Student: A lone cysteine sits among the helices of this site on the pyrophosphatase from Bailinhaonella thermotolerans. What does a nanobody need to fit around it?

The target is: MDVRTAQKLVMENKHAKGFNVTDVPLEVCLLQGEIAEFFTAWRTSEGDAAEELADVALYVLGLAGILNIDLAEQMEQKISKNAARVYERGANGVMYKTTPEQTSAEH

The starting nanobody is: EVQLVESGGGLVQPGGSLRLSCAASGSLFGVIVMAWYRQAPGKGRELVAGINEYGIIIYADSVKGRFTISRDNAKNTLYLQMNSLRPEDTAVYYCAFVFRRGGAMAYDMYWGQGTLVTVSS

Structure prediction before any mutation:
Amino acid sequence: MDVRTAQKLVMENKHAKGFNVTDVPLEVCLLQGEIAEFFTAWRTSEGDAAEELADVALYVLGLAGILNIDLAEQMEQKISKNAARVYERGANGVMYKTTPEQTSAEH
Amino acid sequence: EVQLVESGGGLVQPGGSLRLSCAASGSLFGVIVMAWYRQAPGKGRELVAGINEYGIIIYADSVKGRFTISRDNAKNTLYLQMNSLRPEDTAVYYCAFVFRRGGAMAYDMYWGQGTLVTVSS
Repeated sequence: MDVRTAQKLVMENKHAKGFNVTDVPLEVCLLQGEIAEFFTAWRTSEGDAAEELADVALYVLGLAGILNIDLAEQMEQKISKNAARVYERGANGVMYKTTPEQTSAEH
Repeated sequence: EVQLVESGGGLVQPGGSLRLSCAASGSLFGVIVMAWYRQAPGKGRELVAGINEYGIIIYADSVKGRFTISRDNAKNTLYLQMNSLRPEDTAVYYCAFVFRRGGAMAYDMYWGQGTLVTVSS
């Protein structure tokens, strides 16, 4: 299943069940809580960390849908932009970037 | 099954302060967000401040630095301290509690009846 299809399915389910499709601040509150749920499941080895992480992704897709953002397109552009960035090892062994971004601006 | 009662609204001059309270009765089992909303005349209801079950807080940009949300779990009470009030803060303020219903995106919201805040000379 690709990102665009997943976003469509999330929004169809929200509409069909009357879930929130307008209140962005509320969804941000809920997303932050879901991130904490995932971390707790992973750290304690209790619950299902994989399922909690899937829930985090579903909230991100829902936010994109509420905001009319094509997340698949935005992810593709950002991945390409990041891949064009060059990092070099400094004298202290720490990696740092040395090449400006060469893809279309993303802001 | 949860009932919410707001209090603390009233008439205040610009620059003044008010403290809103939301007393909850009934079980808070499963609550995941506690929030204050407001609705000005002729406008939609907007989230002013929210706190989730992990203590993470968000504010609307228009109230950041002036309003503080807090809770007293022993008293099942949510608060909104409103300082440096402006005429545009005039609205009916509602508390809302959000409860998990199963899956991540399934929840119920319960609302209080609202308390009027009027900021005027």

Tutor: Its mutations offer clues, though every effect on binding we discuss is computed rather than measured, as is every structure. Numbering runs sequentially along each chain, without an antibody scheme.

Student: The first variant has Gly55→Ser in CDR2 and Gly103→Glu in CDR3. Neither glycine keeps contact with the target. What happens?

Tutor: Predicted affinity is higher, so both mutations carry forward into the best design so far. Ser55 finds no partner, but Glu103 forms a salt bridge with target Lys17, hydrogen-bonds to Asn13 and rests against Phe19. Reaching that patch plausibly explains the gain.

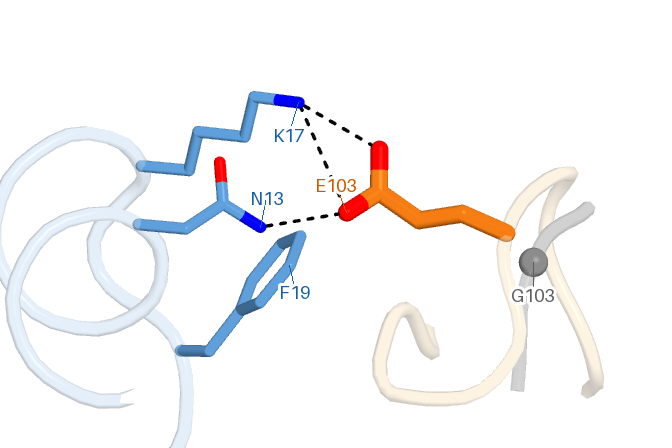
Gly103→Glu is shown with the old residue gray, the new one orange, and target Asn13, Lys17 and Phe19 blue. The close-ups each come from a single predicted structure, whose polar contacts are dashed; the text counts only contacts that most of the models share.

Student: What about Val31→Ala, Val98→Ile, Glu103→Gly and Ala104→Ser? The valines contribute little contact, while Ala104 meets target Asp55 and bonds through its backbone to Tyr59.

Tutor: That ranks lower. Ser104 hydrogen-bonds to target Asp55, but the Glu103 contacts vanish and packing on target Leu26 thins, probably outweighing the new bond.

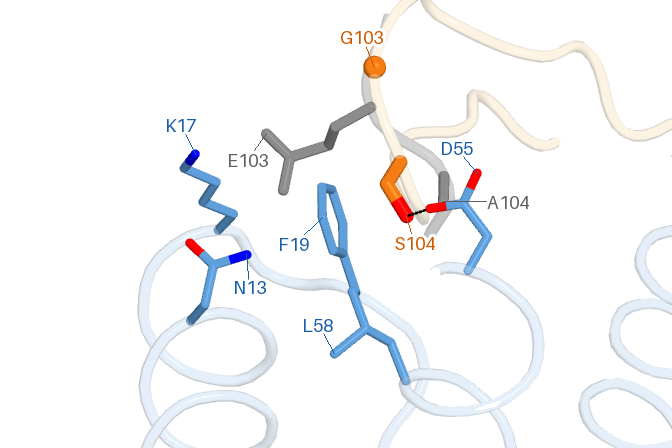
Ala104→Ser and Glu103→Gly appear with target Asn13, Lys17, Phe19 and Asp55.

Student: Binder Tyr54 lies on target Gly33, Ala36 and Glu37, and binder Tyr107 on target Asn20, Leu26 and Leu30. How do Tyr54→Phe and Tyr107→Pro fare?

Tutor: Predicted affinity is far lower. Phe54 keeps the ring's contacts, but Pro107 only grazes the target, and binder Met105 loses target Val10 and Lys14. Proline's constrained backbone may distort CDR3.

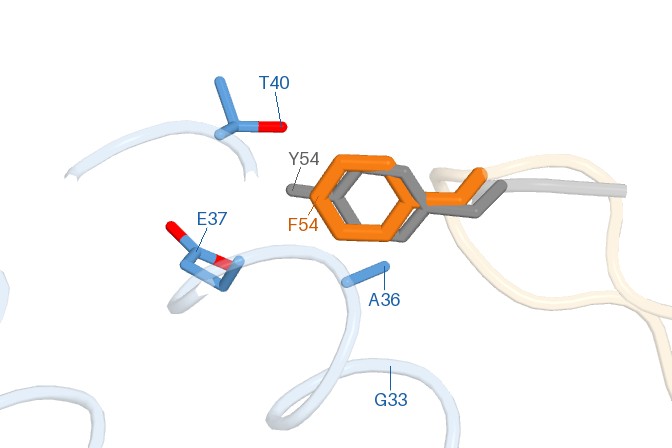
Tyr54→Phe is shown beside target Gly33, Ala36 and Glu37.

Student: And charges in place of those same rings, Tyr54→Glu and Tyr107→Arg?

Tutor: The predicted effect is strongly negative. Arg107 pairs with target Glu27, but Glu54 loses target Gly33 and sits near Glu37. Repulsion between the acids and reduced packing are likely costs.

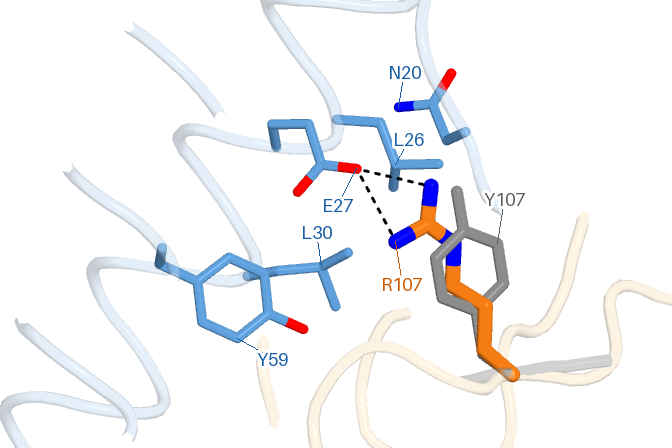
Tyr107→Arg appears with target Leu26, Glu27 and Leu30.

Student: Binder Glu53 sits near the like charge of target Glu37, and binder Met105 nestles among target Val10, Lys14, Leu58 and Tyr59. What do Glu53→Gly and Met105→Arg do?

Tutor: They are predicted to impair binding. Gly53 has no steady contact. Arg105 gains a salt bridge to target Asp55 but leaves Val10, Lys14 and Tyr59, and binder Glu103 loses its partners. This largely nonpolar pocket seems ill suited to a charge.

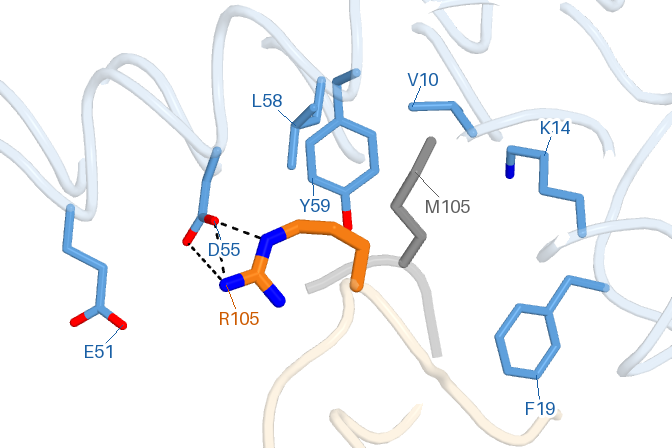
Met105→Arg is shown among target Val10, Lys14, Asp55, Leu58 and Tyr59.

Student: Suppose Tyr54→Arg replaces the ring over target Gly33, and Ile58→Leu changes the residue against target Pro25 and Cys29?

Tutor: The variant ranks lower, despite a salt bridge from Arg54 to target Glu37. The new leucine shifts to target Val28, and binder Asn52 loses its hydrogen bond to the cysteine's backbone. Shape may matter more here than charge pairing.

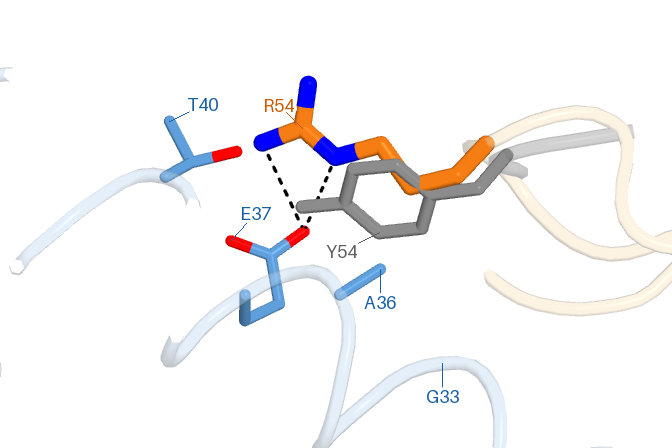
Tyr54→Arg appears beside target Ala36, Glu37 and Thr40.

Student: Next come Ile32→Lys in CDR1, Asn52→Met, Tyr54→Asn and Ala106→Ile. The old residues touch target Leu30, Cys29, the Gly33 patch and Phe19, respectively.

Tutor: Predicted affinity is much lower. Lys32 pairs with target Glu37, Met52 lies against target Cys29 and Gln32, and Ile106 keeps its partner. But methionine loses the backbone hydrogen bond and Asn54 reaches only target Ala36, suggesting a loosened CDR2.

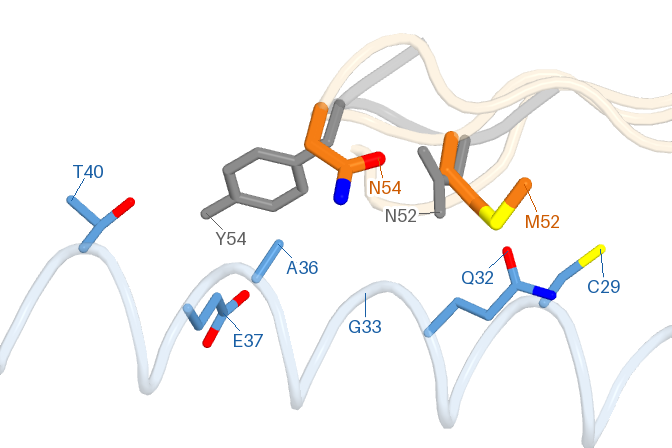
Tyr54→Asn and Asn52→Met are shown with target Cys29, Gln32 and Ala36.

Student: How about Phe29→Ile, Glu53→Asn, Val98→Ile and Ala104→Ser? The first has no steady partner, the second neighbours target Glu37, the third brushes Leu26, and the fourth meets Asp55 and Tyr59.

Tutor: Predicted affinity is about unchanged. Asn53 removes a like charge, Ile98 settles on target Leu26, and Ser104 hydrogen-bonds to target Asp55 instead of Tyr59. These effects may be small or may cancel, and the mutations are not kept.

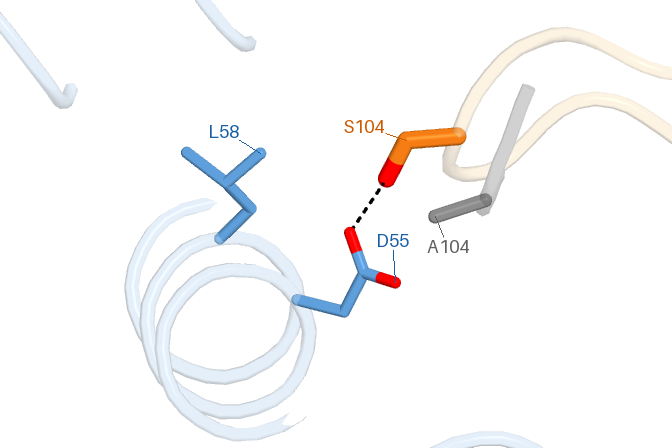
Ala104→Ser appears near target Asp55 and Leu58.

Student: Binder Arg100 forms salt bridges with target Glu34 and Glu37. What if Arg100→Tyr accompanies Tyr54→Arg on the Gly33 patch?

Tutor: That ranks far lower. Arg54 again pairs with target Glu37, but Tyr100 finds no lasting contact, and binder Ala104 loses its bond to target Tyr59. An arginine at 54 apparently cannot stand in for the one at 100.

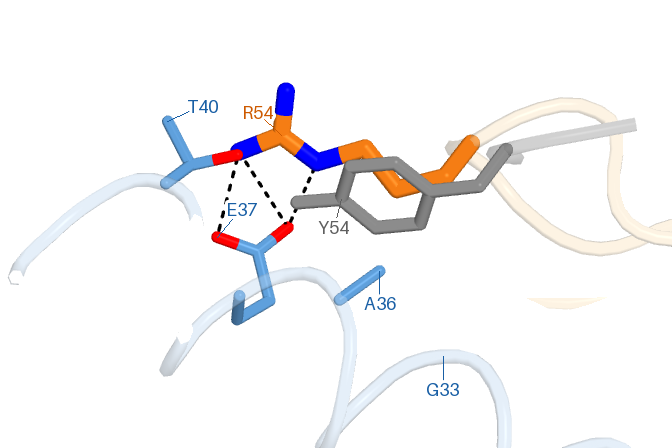
Tyr54→Arg is drawn with target Gly33, Ala36, Glu37 and Thr40.

Student: And Tyr54→Leu with Arg100→Leu, replacing the same ring and salt bridges?

Tutor: The predicted effect is sharply negative. The nanobody cannot be placed reliably, so there are no contacts to explain it. Leucines would, however, offer the target's glutamates no polar partner.

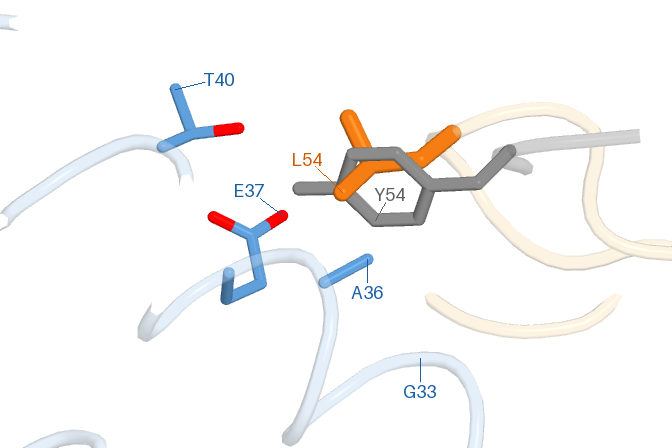
Tyr54→Leu is shown with target Gly33, Ala36 and Glu37.

Student: Consider Ile32→Glu, Tyr54→Lys, Ile58→Phe and Ala106→Val. On the target, the originals cover Leu30, the Gly33 patch, Pro25 with Cys29, and Phe19.

Tutor: They are predicted to impair binding severely. Phe58 and Val106 keep their partners, but Lys54 touches only target Ala36, and Glu32 trades nonpolar packing for a place near target Glu37. Lost coverage and repulsion probably both contribute.

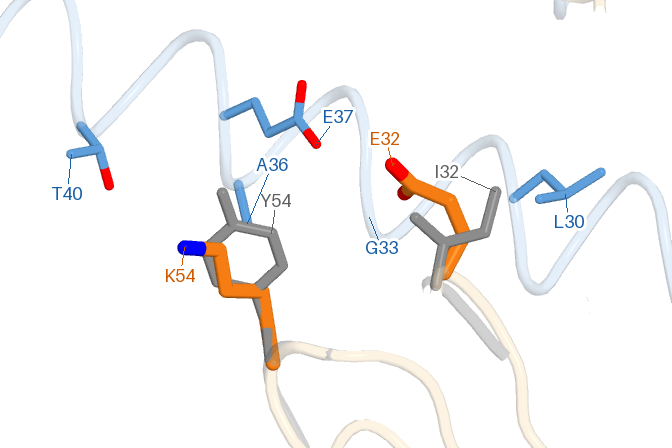
Tyr54→Lys and Ile32→Glu appear with target Leu30, Ala36 and Glu37.

Student: Binder Val33 touches target Leu26, Cys29 and Leu30. What of Val33→Ile with Tyr54→Asn, Met105→Ala and Tyr107→His, which also alter both packed tyrosines and the pocket residue?

Tutor: This ranks much lower. Ile33 and His107 both miss target Leu26, Asn54 keeps only target Ala36, and Ala105 hardly reaches the pocket walls. The likely cause is packing lost in several places at once.

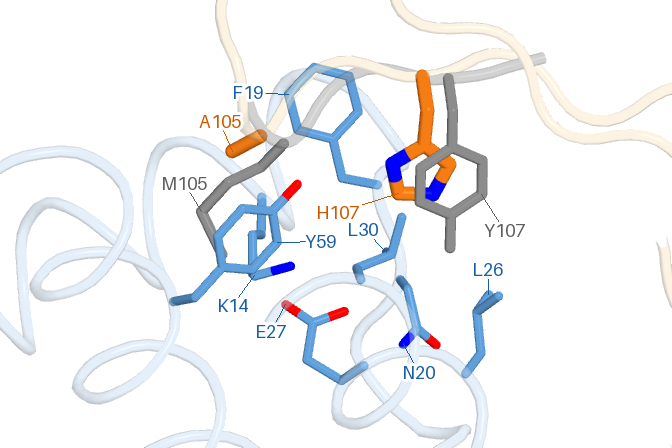
Met105→Ala and Tyr107→His are shown with target Phe19, Leu26, Leu30 and Tyr59.

Student: Then Ile56→Gly and Glu103→Tyr? The isoleucine leans on target Gln32, and the glutamate engages Asn13, Lys17 and Phe19.

Tutor: The predicted effect is roughly neutral, and the best design so far stays. Gly56 makes only faint contact, while Tyr103 keeps the hydrogen bond to target Asn13. The salt bridge to Lys17 therefore seems dispensable.

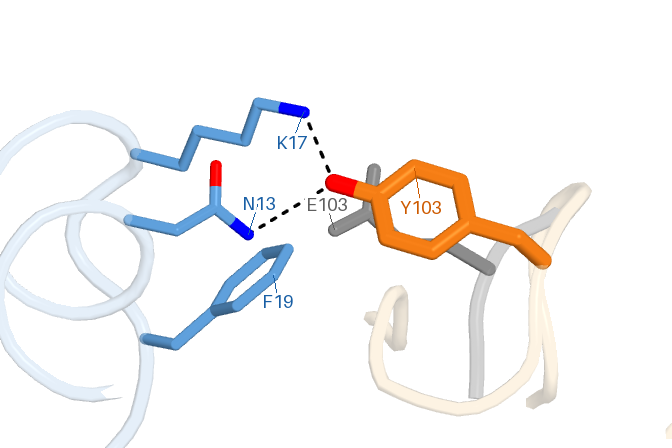
Glu103→Tyr appears beside target Asn13, Lys17 and Phe19.

Student: Binder Gly50 just brushes target Cys29. What if Gly50→Arg joins Tyr54→Phe, Glu103→Tyr and Tyr107→Arg, at the target's Gly33, Asn13 and Leu30 patches?

Tutor: Predicted affinity is far lower, and no dependable binding arrangement emerges. Arginine might crowd the space beside the cysteine, but without contacts that is a guess.

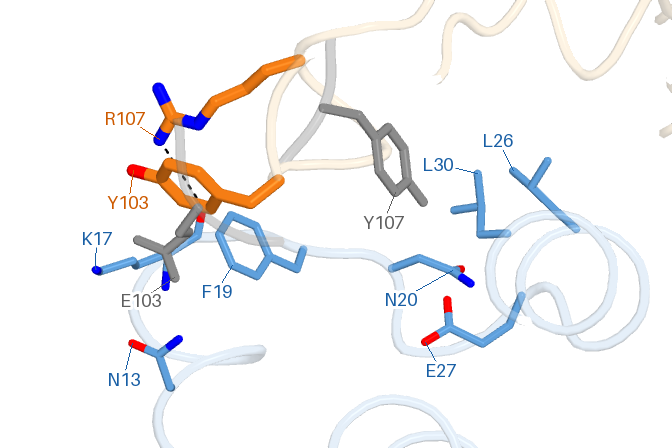
Tyr107→Arg and Glu103→Tyr are drawn with target Asn13, Lys17, Glu27 and Leu30.

Student: How do Ala106→Leu and Tyr107→His compare? The alanine meets target Phe19, and the tyrosine Asn20, Leu26 and Leu30.

Tutor: They rank lower. Leu106 stays on target Phe19, and His107 keeps target Leu30 while bonding to Tyr59. Binder Glu103 loses target Asn13 and Phe19, perhaps displaced by the bulkier leucine.

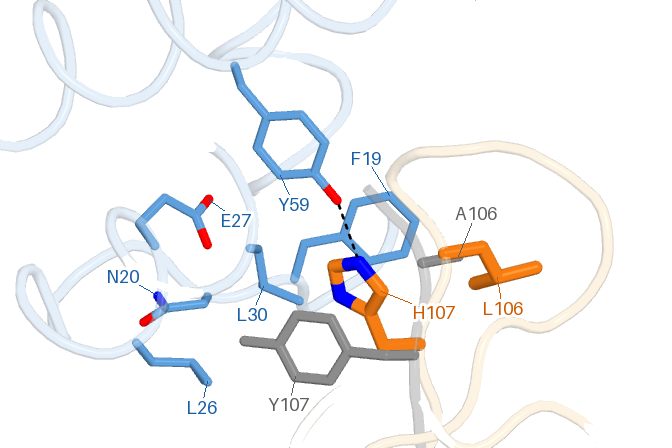
Tyr107→His and Ala106→Leu appear with target Phe19, Leu30 and Tyr59.

Student: Binder Met109 rests on target Leu26. What about Met109→Ala with Tyr54→Phe, Glu103→Gly and Tyr107→His, again at the target's Gly33, Asn13 and Leu30 patches?

Tutor: The predicted effect is negative. Phe54 preserves the ring's packing and His107 retains target Leu30, but Gly103 and Ala109 lose their partners. Those two truncations are plausible causes.

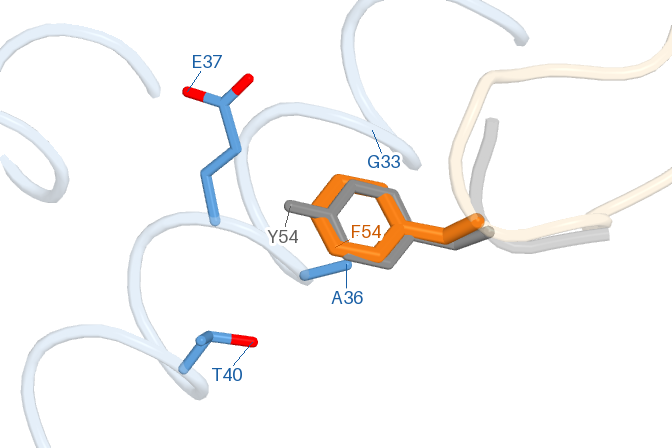
Tyr54→Phe is drawn against target Gly33, Ala36 and Glu37.

Student: And Val33→Ile, Ile56→Leu, Arg100→Thr and Met105→Leu? On the target, the originals meet the Cys29 patch, Gln32, Glu34 with Glu37, and the Tyr59 pocket.

Tutor: Predicted affinity is lower. Ile33 and Leu56 keep their partners, and Leu105 sits against target Leu58 and Tyr59. Thr100 makes no steady contact, so the missing salt bridges are the leading suspect.

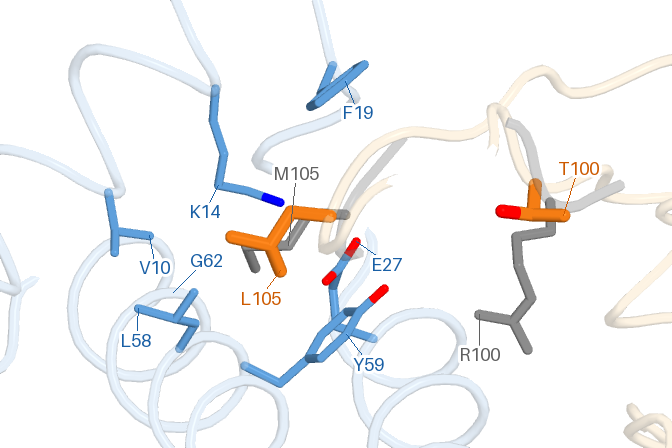
Met105→Leu and Arg100→Thr are shown with target Lys14, Leu58 and Tyr59.

Student: What about Ile32→Val, Met34→Gln, Met105→Leu and Tyr107→Thr? Ile32 touches target Leu30, Met34 has no steady partner, Met105 fills the pocket, and Tyr107 spans target Asn20, Leu26 and Leu30.

Tutor: Together they are predicted to improve binding, and all are kept. Val32 and Thr107 both touch target Leu30, Leu105 fits against target Lys14, Leu58 and Tyr59, and Gln34 has no partner. The contacts don't explain the gain, and no single mutation can take the credit.

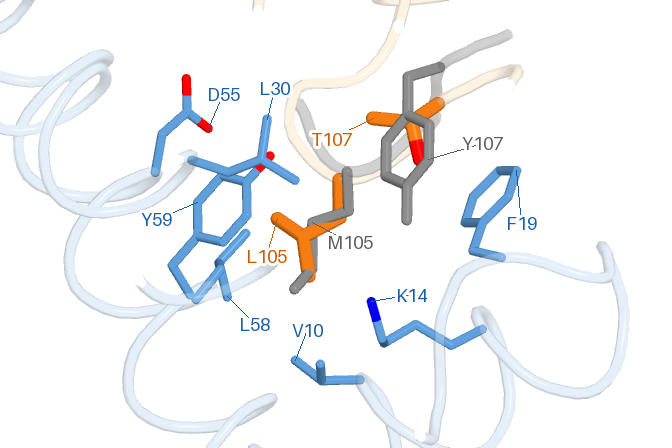
Met105→Leu and Tyr107→Thr appear with target Lys14, Leu30, Leu58 and Tyr59.

Student: Which design comes out best overall?

Tutor: That one, carrying Ile32→Val, Met34→Gln, Gly55→Ser, Gly103→Glu, Met105→Leu and Tyr107→Thr. It ranks far higher than the start, with moderate confidence in its modelled interface.

Its sequence is: EVQLVESGGGLVQPGGSLRLSCAASGSLFGVVVQAWYRQAPGKGRELVAGINEYSIIIYADSVKGRFTISRDNAKNTLYLQMNSLRPEDTAVYYCAFVFRRGEALATDMYWGQGTLVTVSS

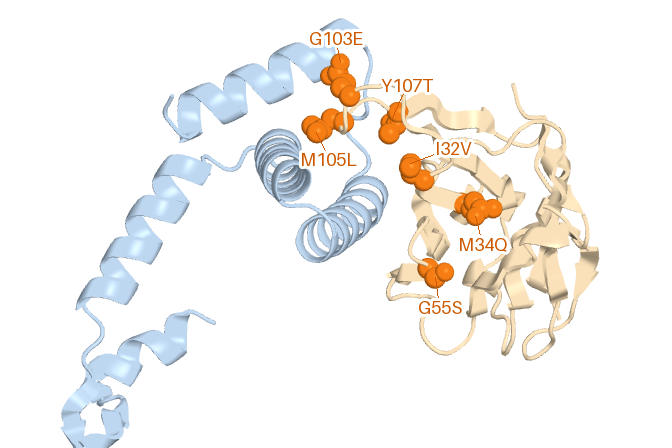
The final complex shows the target in pale blue, the binder in pale orange, and side chains changed from the start as orange spheres.

Student: So what does this target want from a binder?

Tutor: The predictions favor nonpolar cover over target Pro25, Leu26, Cys29 and Leu30, supplied by binder Val32, Val33, Leu47, Ile58 and Met109. Binder Asn52 adds a hydrogen bond to the cysteine's backbone, and framework Tyr37 one to target Asp23.

They also favor an aromatic ring at binder position 54, where target Gly33 leaves room, and arginine at 100 facing target Glu34. Every variant altering either ranks lower, though neither is changed alone. Further along CDR3, they favor a hydrogen-bonding residue at 103 for target Asn13, leucine or methionine at 105 in the pocket, and a small residue at 106. Position 107 needs no ring, since threonine can serve.

What they suggest avoiding is more acid near target Glu37, a charged or tiny residue at binder position 105, proline at 107, and new salt bridges bought at the cost of close packing.